# Reading side-chain changes in a minibinder for the molybdopterin synthase sulfur carrier subunit

The target, the molybdopterin synthase sulfur carrier subunit: MDVLYFAWVRERVGRPKDKLETDAETVRDLVNELREKEERYAAAFADLDALRVAVDQELTDFDAPLKNAREVAFFPPMTGG

The starting binder, 68 residues long: DEAKEFKRELKEFIRFGKNLAARLRAKGGEDALFSADYVERMVKKKPTPKNYNAMMELLKWFEDTYLN

Predicted structure:
């Protein structure tokens, strides 16, 4: 699975993309896994209300399942936020 | 009539997305090219009637973020 980071999320994580294998069942489970790997990730994902996510190019929420997902992308807030 | 309306929306999405990817590639640089690749995948995937508004929102976000 590819995990993509855009805009200030990319800058805080320090790379545009990760390739990883995960047993995470939802986006939220994946975020919890990413937070625990490195301090930069914990900082980038500190407040999920400040983030938007897409699974396989479809904007969704953090409860979305990852079954058979090929890529997950994280974005900063898109409107007013 | 709903099917005809969505066909127009789909054509708009594809036109906007292709134009956006071309503009990102013309700007150049690692961030814009990475974003252009993502936008091209969005165009290839195509929206459904249910997610059209969300996918258009994301295209506009790429435009605002990387071209303005």
């Amino acid at each position: 699975m590819d995990v993509l980071y855009f805009a200030w999320v990319r800058e805080r994580v320090g790379r545009p993309k990760d390739k990883l294998e995960t047993d995470a069942e939802t986006v939220r489970d994946l975020v919890n896994e990413l937070r625990e790997k490195e301090e930069r990730y914990a900082a980038a994902f500190a407040d999920l209300d400040a983030l938007r996510v897409a699974v396989d190019q479809e904007l969704t929420d953090f409860d979305a399942p990852l079954k058979n997902a090929r890529e997950v992308a994280f974005f900063p807030p898109m409107t007013g936020g | 009539d709903e099917a005809k309306e969505f066909k127009r929306e789909l054509k708009e999405f594809i036109r906007f997305g292709k134009n956006l990817a071309a503009r990102l590639r013309a700007k150049g640089g690692e961030d814009a090219l990475f974003s252009a690749d993502y936008v091209e995948r969005m165009v290839k995937k195509k929206p459904t009637p249910k997610n059209y508004n969300a996918m258009m929102e994301l295209l506009k976000w790429f435009e605002d973020t990387y071209l303005n």

The target's site centres on a hydrophobic strand surface formed by Leu4, Phe6, Ala73 and Phe75, extended by Leu59 and Met78 in loops. Its polar rim includes Arg10, Glu11, Arg52, Glu71 and the Asp56–Gln57–Glu58 loop. The binder covers the site with its second and third helices.

Every complex here is a computed model, and every outcome is a prediction rather than a measurement. Each round is compared with the reference, the best design so far.

## Round 1: Trp61Gly + Phe62Leu

Were the binder to carry Trp61Gly + Phe62Leu, how would it fare?

Prediction: Likely on par with the starting design, which remains the reference.

In helix 3, Trp61 lies against target Phe6, Ala7, Phe75, Pro76 and Met78, whereas glycine only grazes the last. Leu62 keeps target Phe75 but loses Phe6. The contacts do not explain why shedding so much surface costs nothing evident.

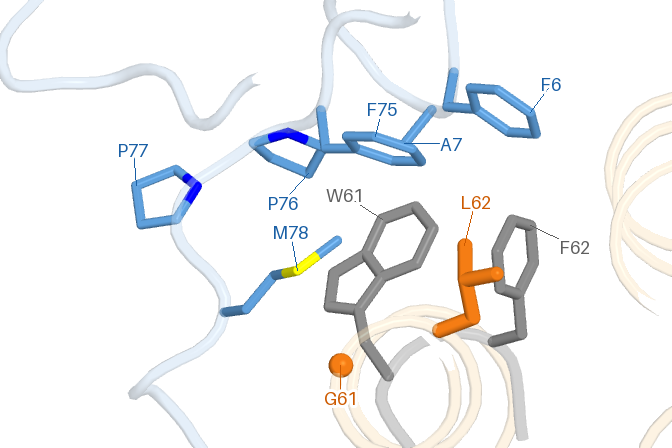
Trp61Gly + Phe62Leu, with old side chains gray, new ones orange, and target residues including Phe6, Phe75 and Met78 blue. Only one of the repeated predictions is pictured each time, with dashes for its possible hydrogen bonds; the discussion ignores those that don't recur across predictions.

## Round 2: Met42Arg + Lys45Glu

What does Met42Arg + Lys45Glu do to the strength of the complex?

Prediction: Nothing notable, so the reference stays.

In helix 2, Arg42 gains hydrogen bonds to target Gln57 and a salt bridge to target Glu71. Glu45 gives up lysine's hydrogen bond to the target's Asp56 backbone. Gain and loss may cancel.

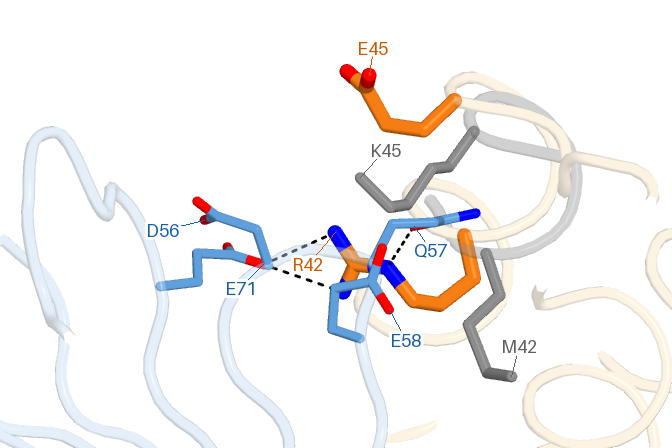
Met42Arg + Lys45Glu beside target Asp56, Gln57, Glu58 and Glu71.

## Round 3: Tyr38Val

Would you expect Tyr38Val to destabilise the complex?

Prediction: No, stability likely stays the same, and the reference is retained.

Tyr38 stretches from helix 2 across the target's strands, while the shorter valine only brushes target Leu4, Phe6 and Glu71. A new salt bridge from binder Lys45 to target Glu58 may compensate.

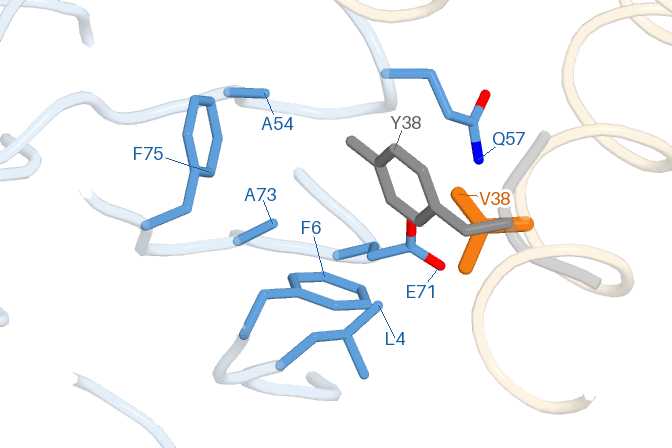
Tyr38Val over target Leu4, Phe6, Glu71 and Phe75.

## Round 4: Glu57Met

How would a binder carrying Glu57Met fare?

Prediction: Likely better than the reference, which it replaces.

Binder Glu57, in helix 3, forms a salt bridge with target Arg52 and rests against target Met78. Methionine makes only glancing contact with these and target Leu59. No added packing explains the gain, but an uncharged side chain may be cheaper to draw out of water beside this hydrophobic patch.

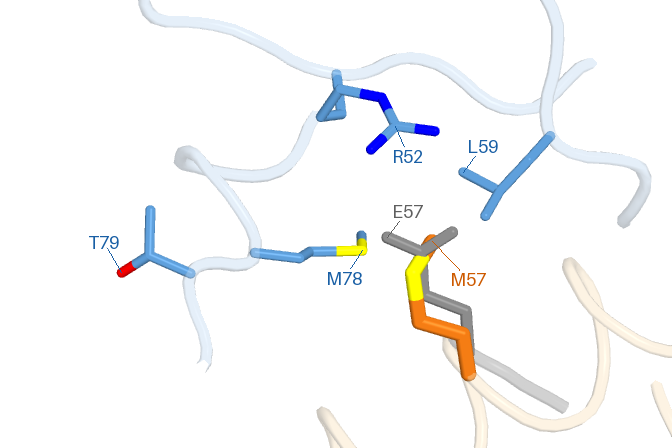
Glu57Met near target Arg52, Leu59 and Met78.

## Round 5: Asp1Met + Glu2Ser

What does Asp1Met + Glu2Ser do to the complex?

Prediction: Strengthens it, and both changes carry forward.

Neither position in the binder's N-terminal loop holds a lasting contact with the target, before or after. Two negative charges disappear, but the contacts offer no explanation.

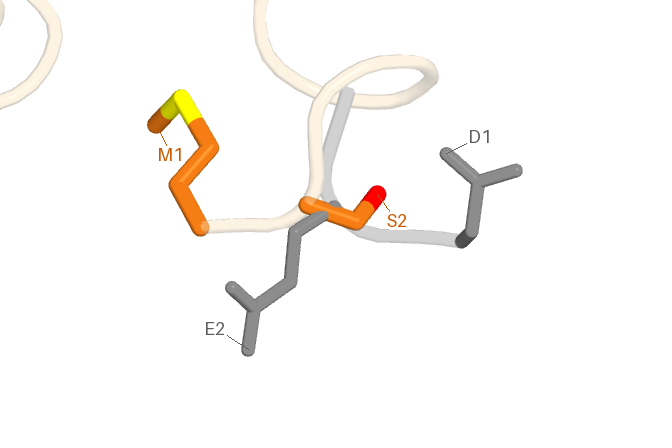
Asp1Met + Glu2Ser, with the old binder laid onto the new pose and no target residue near enough to draw.

## Round 6: Met55Asn + Tyr66Trp

Would you expect Met55Asn + Tyr66Trp to destabilise the complex?

Prediction: Yes, likely by a large margin, so neither is kept.

In helix 3, Met55 leans on target Gln57, while asparagine merely skims that loop. Tyr66 touches target Phe6 and hydrogen-bonds to the target's Ala7 backbone. Tryptophan, bulkier and lacking the hydroxyl, does neither. Either change could be responsible.

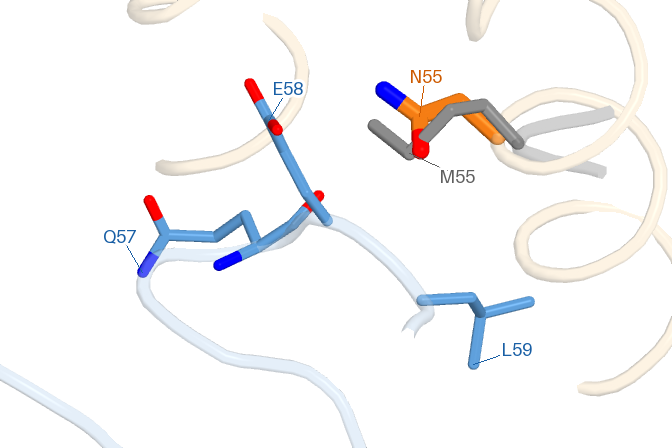
Met55Asn beside target Gln57, Glu58 and Leu59.

## Round 7: Phe62Ala

Were the binder to carry Phe62Ala, how would it fare?

Prediction: Likely on par with the reference, which stands.

Alanine loses the ring's contacts with target Phe6 and Phe75, while binder Asn51 gains a hydrogen bond to target Glu58. As in round 1, a smaller nonpolar residue seems acceptable here.

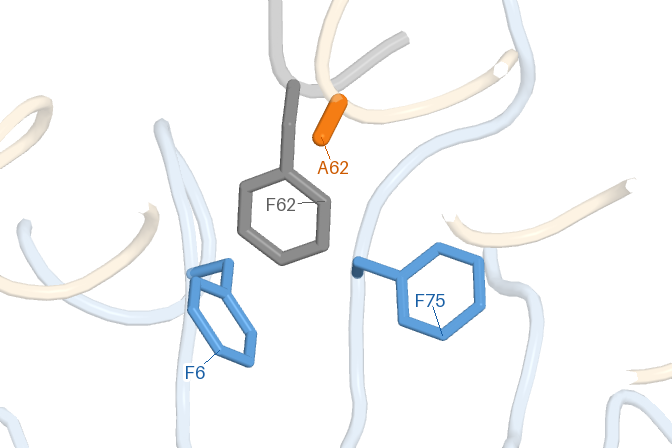
Phe62Ala facing target Phe6 and Phe75.

## Round 8: Met55Asn + Phe62Glu

What does Met55Asn + Phe62Glu do to the strength of the complex?

Prediction: Weakens it greatly, and the pair is dropped.

The binder cannot be placed reliably, so its new contacts are unknown. Since alanine is tolerated at position 62, putting a charge against target Phe6 and Phe75 is a likelier problem than losing the ring. Met55Asn, shared with round 6, may also contribute.

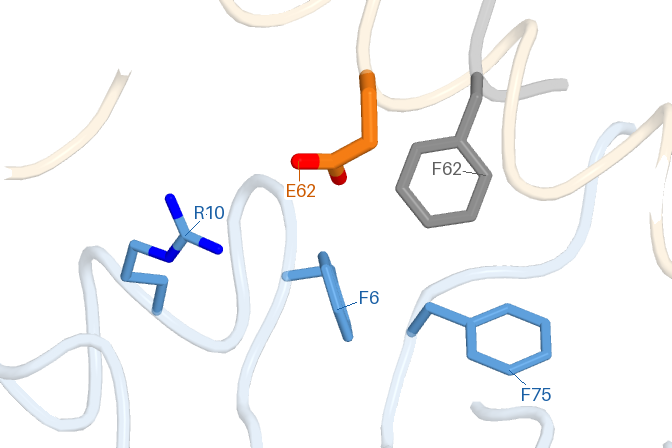
Phe62Glu with target Phe6, Arg10 and Phe75.

## Round 9: Asn51His + Ala54Gly

Would you expect Asn51His + Ala54Gly to destabilise the complex?

Prediction: No, stability is likely unchanged, and the reference stays.

From a binder loop, His51 hydrogen-bonds to target Glu58, which asparagine only brushes. In helix 3, alanine and glycine alike scarcely reach target Leu59. Glycine's poor helix propensity may offset the new bond.

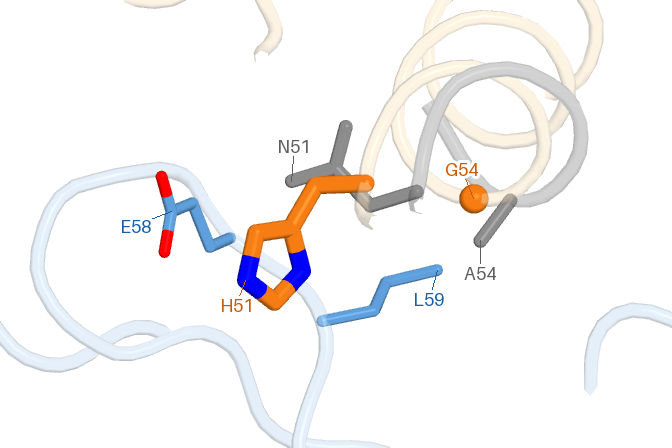
Asn51His + Ala54Gly beside target Glu58 and Leu59.

## Round 10: Asp31Glu + Met55Ser

How would the binder fare with Asp31Glu + Met55Ser?

Prediction: Likely better, making this the new reference.

In helix 2, the longer Glu31 settles against target Arg10, which aspartate hardly reaches, though it also nears the like-charged target Glu11. Ser55 lets go of target Gln57, while binder Asn51 gains a hydrogen bond to target Glu58. Neither change can be credited alone, but losing methionine's contact now seems insufficient to explain rounds 6 and 8.

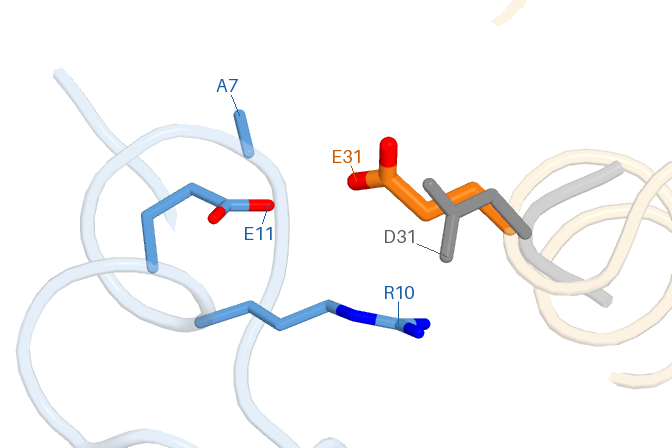
Asp31Glu near target Ala7, Arg10 and Glu11.

## Round 11: Glu30Gln

What does Glu30Gln do to the strength of the complex?

Prediction: Nothing notable, so Glu30 stays.

Neutral glutamine loses this helix 2 position's salt bridge to target Arg10. Such pairs at an interface rim often contribute little, and binder Glu31 may be partner enough for the arginine.

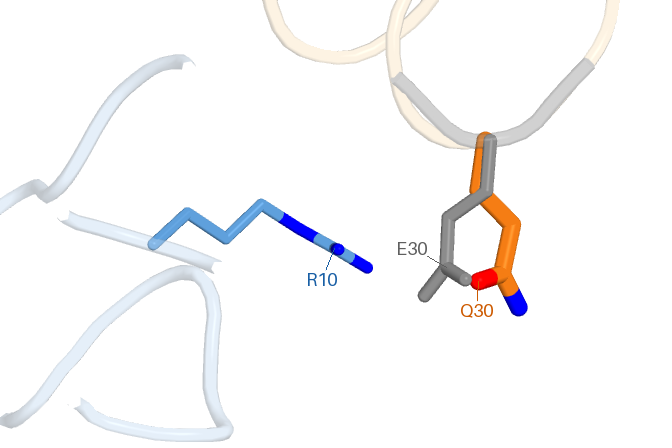
Glu30Gln beside target Arg10.

## Round 12: Phe34Ile + Tyr66Trp

Would you expect Phe34Ile + Tyr66Trp to destabilise the complex?

Prediction: Yes, likely severely, and the reference holds.

Phe34, in helix 2, covers target Leu4, Phe6, Pro16 and Lys17, of which isoleucine retains Phe6 and Pro16. Trp66 again loses the bond to the target's Ala7 backbone. Its presence in two large setbacks casts suspicion on it without isolating it.

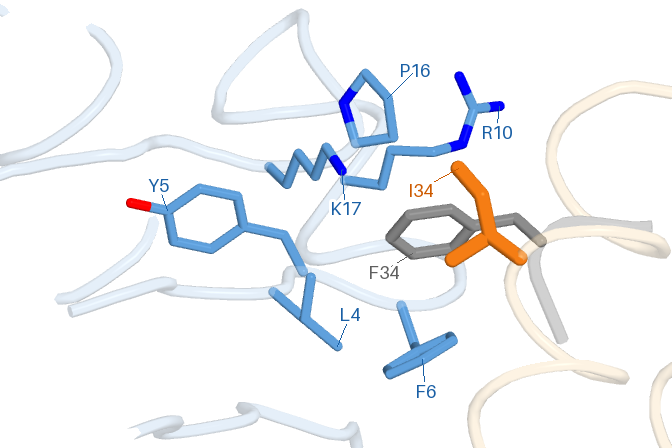
Phe34Ile among target Leu4, Phe6, Pro16 and Lys17.

## Round 13: Glu31Ser + Ala54Leu

Were the binder to carry Glu31Ser + Ala54Leu, how would it compare?

Prediction: Likely level with the reference, so neither is adopted.

Ser31 gives up contact with target Arg10 but also escapes target Glu11, perhaps an even trade. Leu54 meets target Leu59 as alanine does, so its extra bulk finds no new partner.

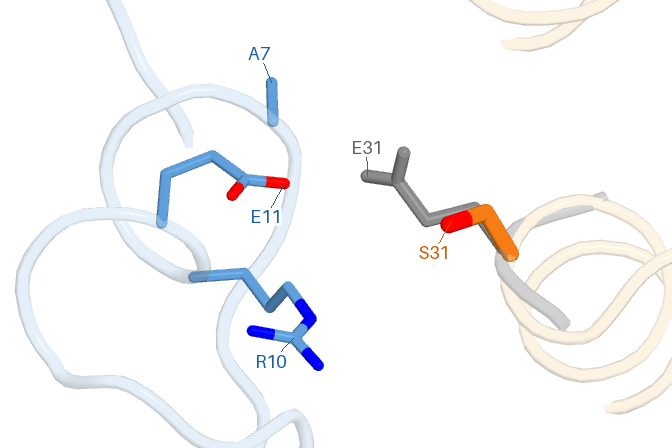
Glu31Ser near target Ala7, Arg10 and Glu11.

## Round 14: Phe34Met + Asp64Arg

What does Phe34Met + Asp64Arg do to the strength of the complex?

Prediction: Nothing notable, leaving the reference in place.

Met34 retains only target Pro16, and Arg64 in helix 3 just grazes target Thr79. Reduced packing at position 34 appears tolerable, which points further toward Trp66 in round 12, although isoleucine's branched shape could carry its own cost.

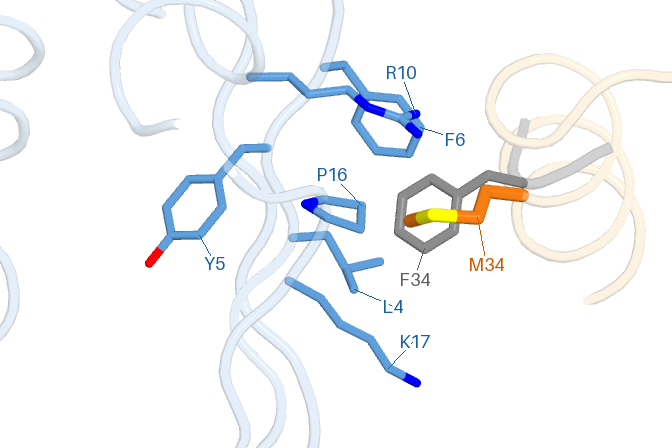
Phe34Met with target Leu4, Phe6, Pro16 and Lys17.

## Round 15: Phe34Trp + Leu58Phe

Would you expect Phe34Trp + Leu58Phe to destabilise the complex?

Prediction: Yes, it is likely destabilised, and the pair is set aside.

Trp34 keeps phenylalanine's partners. In helix 3, Phe58 still meets target Leu59 and Phe75 but trades target Met78 for target Ala54. Binder Tyr38 loses target Glu71 and Phe75, suggesting that the larger rings disturb nearby packing.

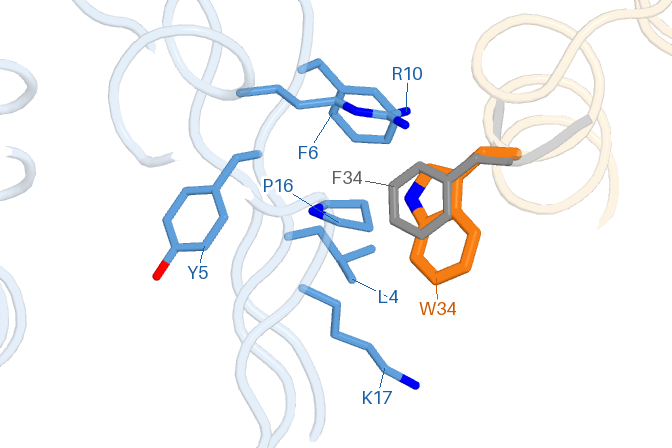
Phe34Trp against target Leu4, Phe6, Pro16 and Lys17.

## Round 16: Arg41Met + Lys45Leu

How would a binder carrying Arg41Met + Lys45Leu fare?

Prediction: Likely far worse than the reference, which is kept.

Both helix 2 positions still touch target Gln57, but the salt bridges to target Glu71 and Glu58 vanish, along with the bond to the target's Asp56 backbone. This acidic rim probably needs a positive partner. Round 2 fits that reading, since it removes Lys45 without evident cost while keeping Arg41 and adding Arg42.

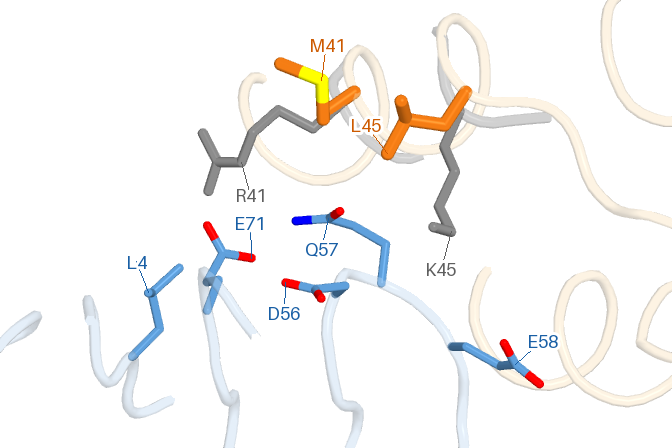
Arg41Met + Lys45Leu beside target Asp56, Gln57, Glu58 and Glu71.

## The overall best design

The best design comes from round 10 and carries Asp1Met + Glu2Ser + Asp31Glu + Met55Ser + Glu57Met. It is predicted to bind far better than the start, with a confidently modelled interface.

Its sequence: MSAKEFKRELKEFIRFGKNLAARLRAKGGEEALFSADYVERMVKKKPTPKNYNASMMLLKWFEDTYLN

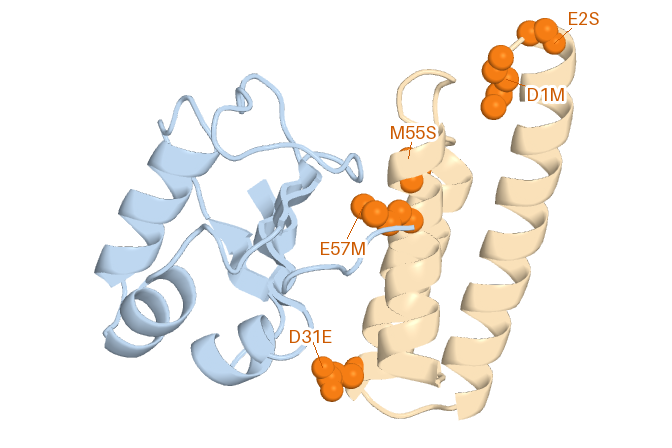
The whole final complex, with the target pale blue, the binder pale orange and side chains that differ from the start as orange spheres.

## What this target wants from a binder

The predictions favor a nonpolar face over the target's strands, supplied by binder Phe34, Tyr38, Leu58, Trp61 and Phe62. Several of these tolerate smaller residues, so extensive contact does not make a side chain indispensable.

Around that face, they favor positive charge toward the target's acidic rim, from binder Arg41 and Lys45, and probably Tyr66 for its bond to the target's Ala7 backbone. Methionine is preferred to glutamate at binder position 57. The binder's Glu31 with Ser55, and its Met1 with Ser2, are supported only as pairs.

The predictions argue against making binder positions 41 and 45 both nonpolar, or enlarging 34 and 58 together. Trp66, Asn55 and Glu62 are also best avoided in the binder, though each is seen only alongside another change.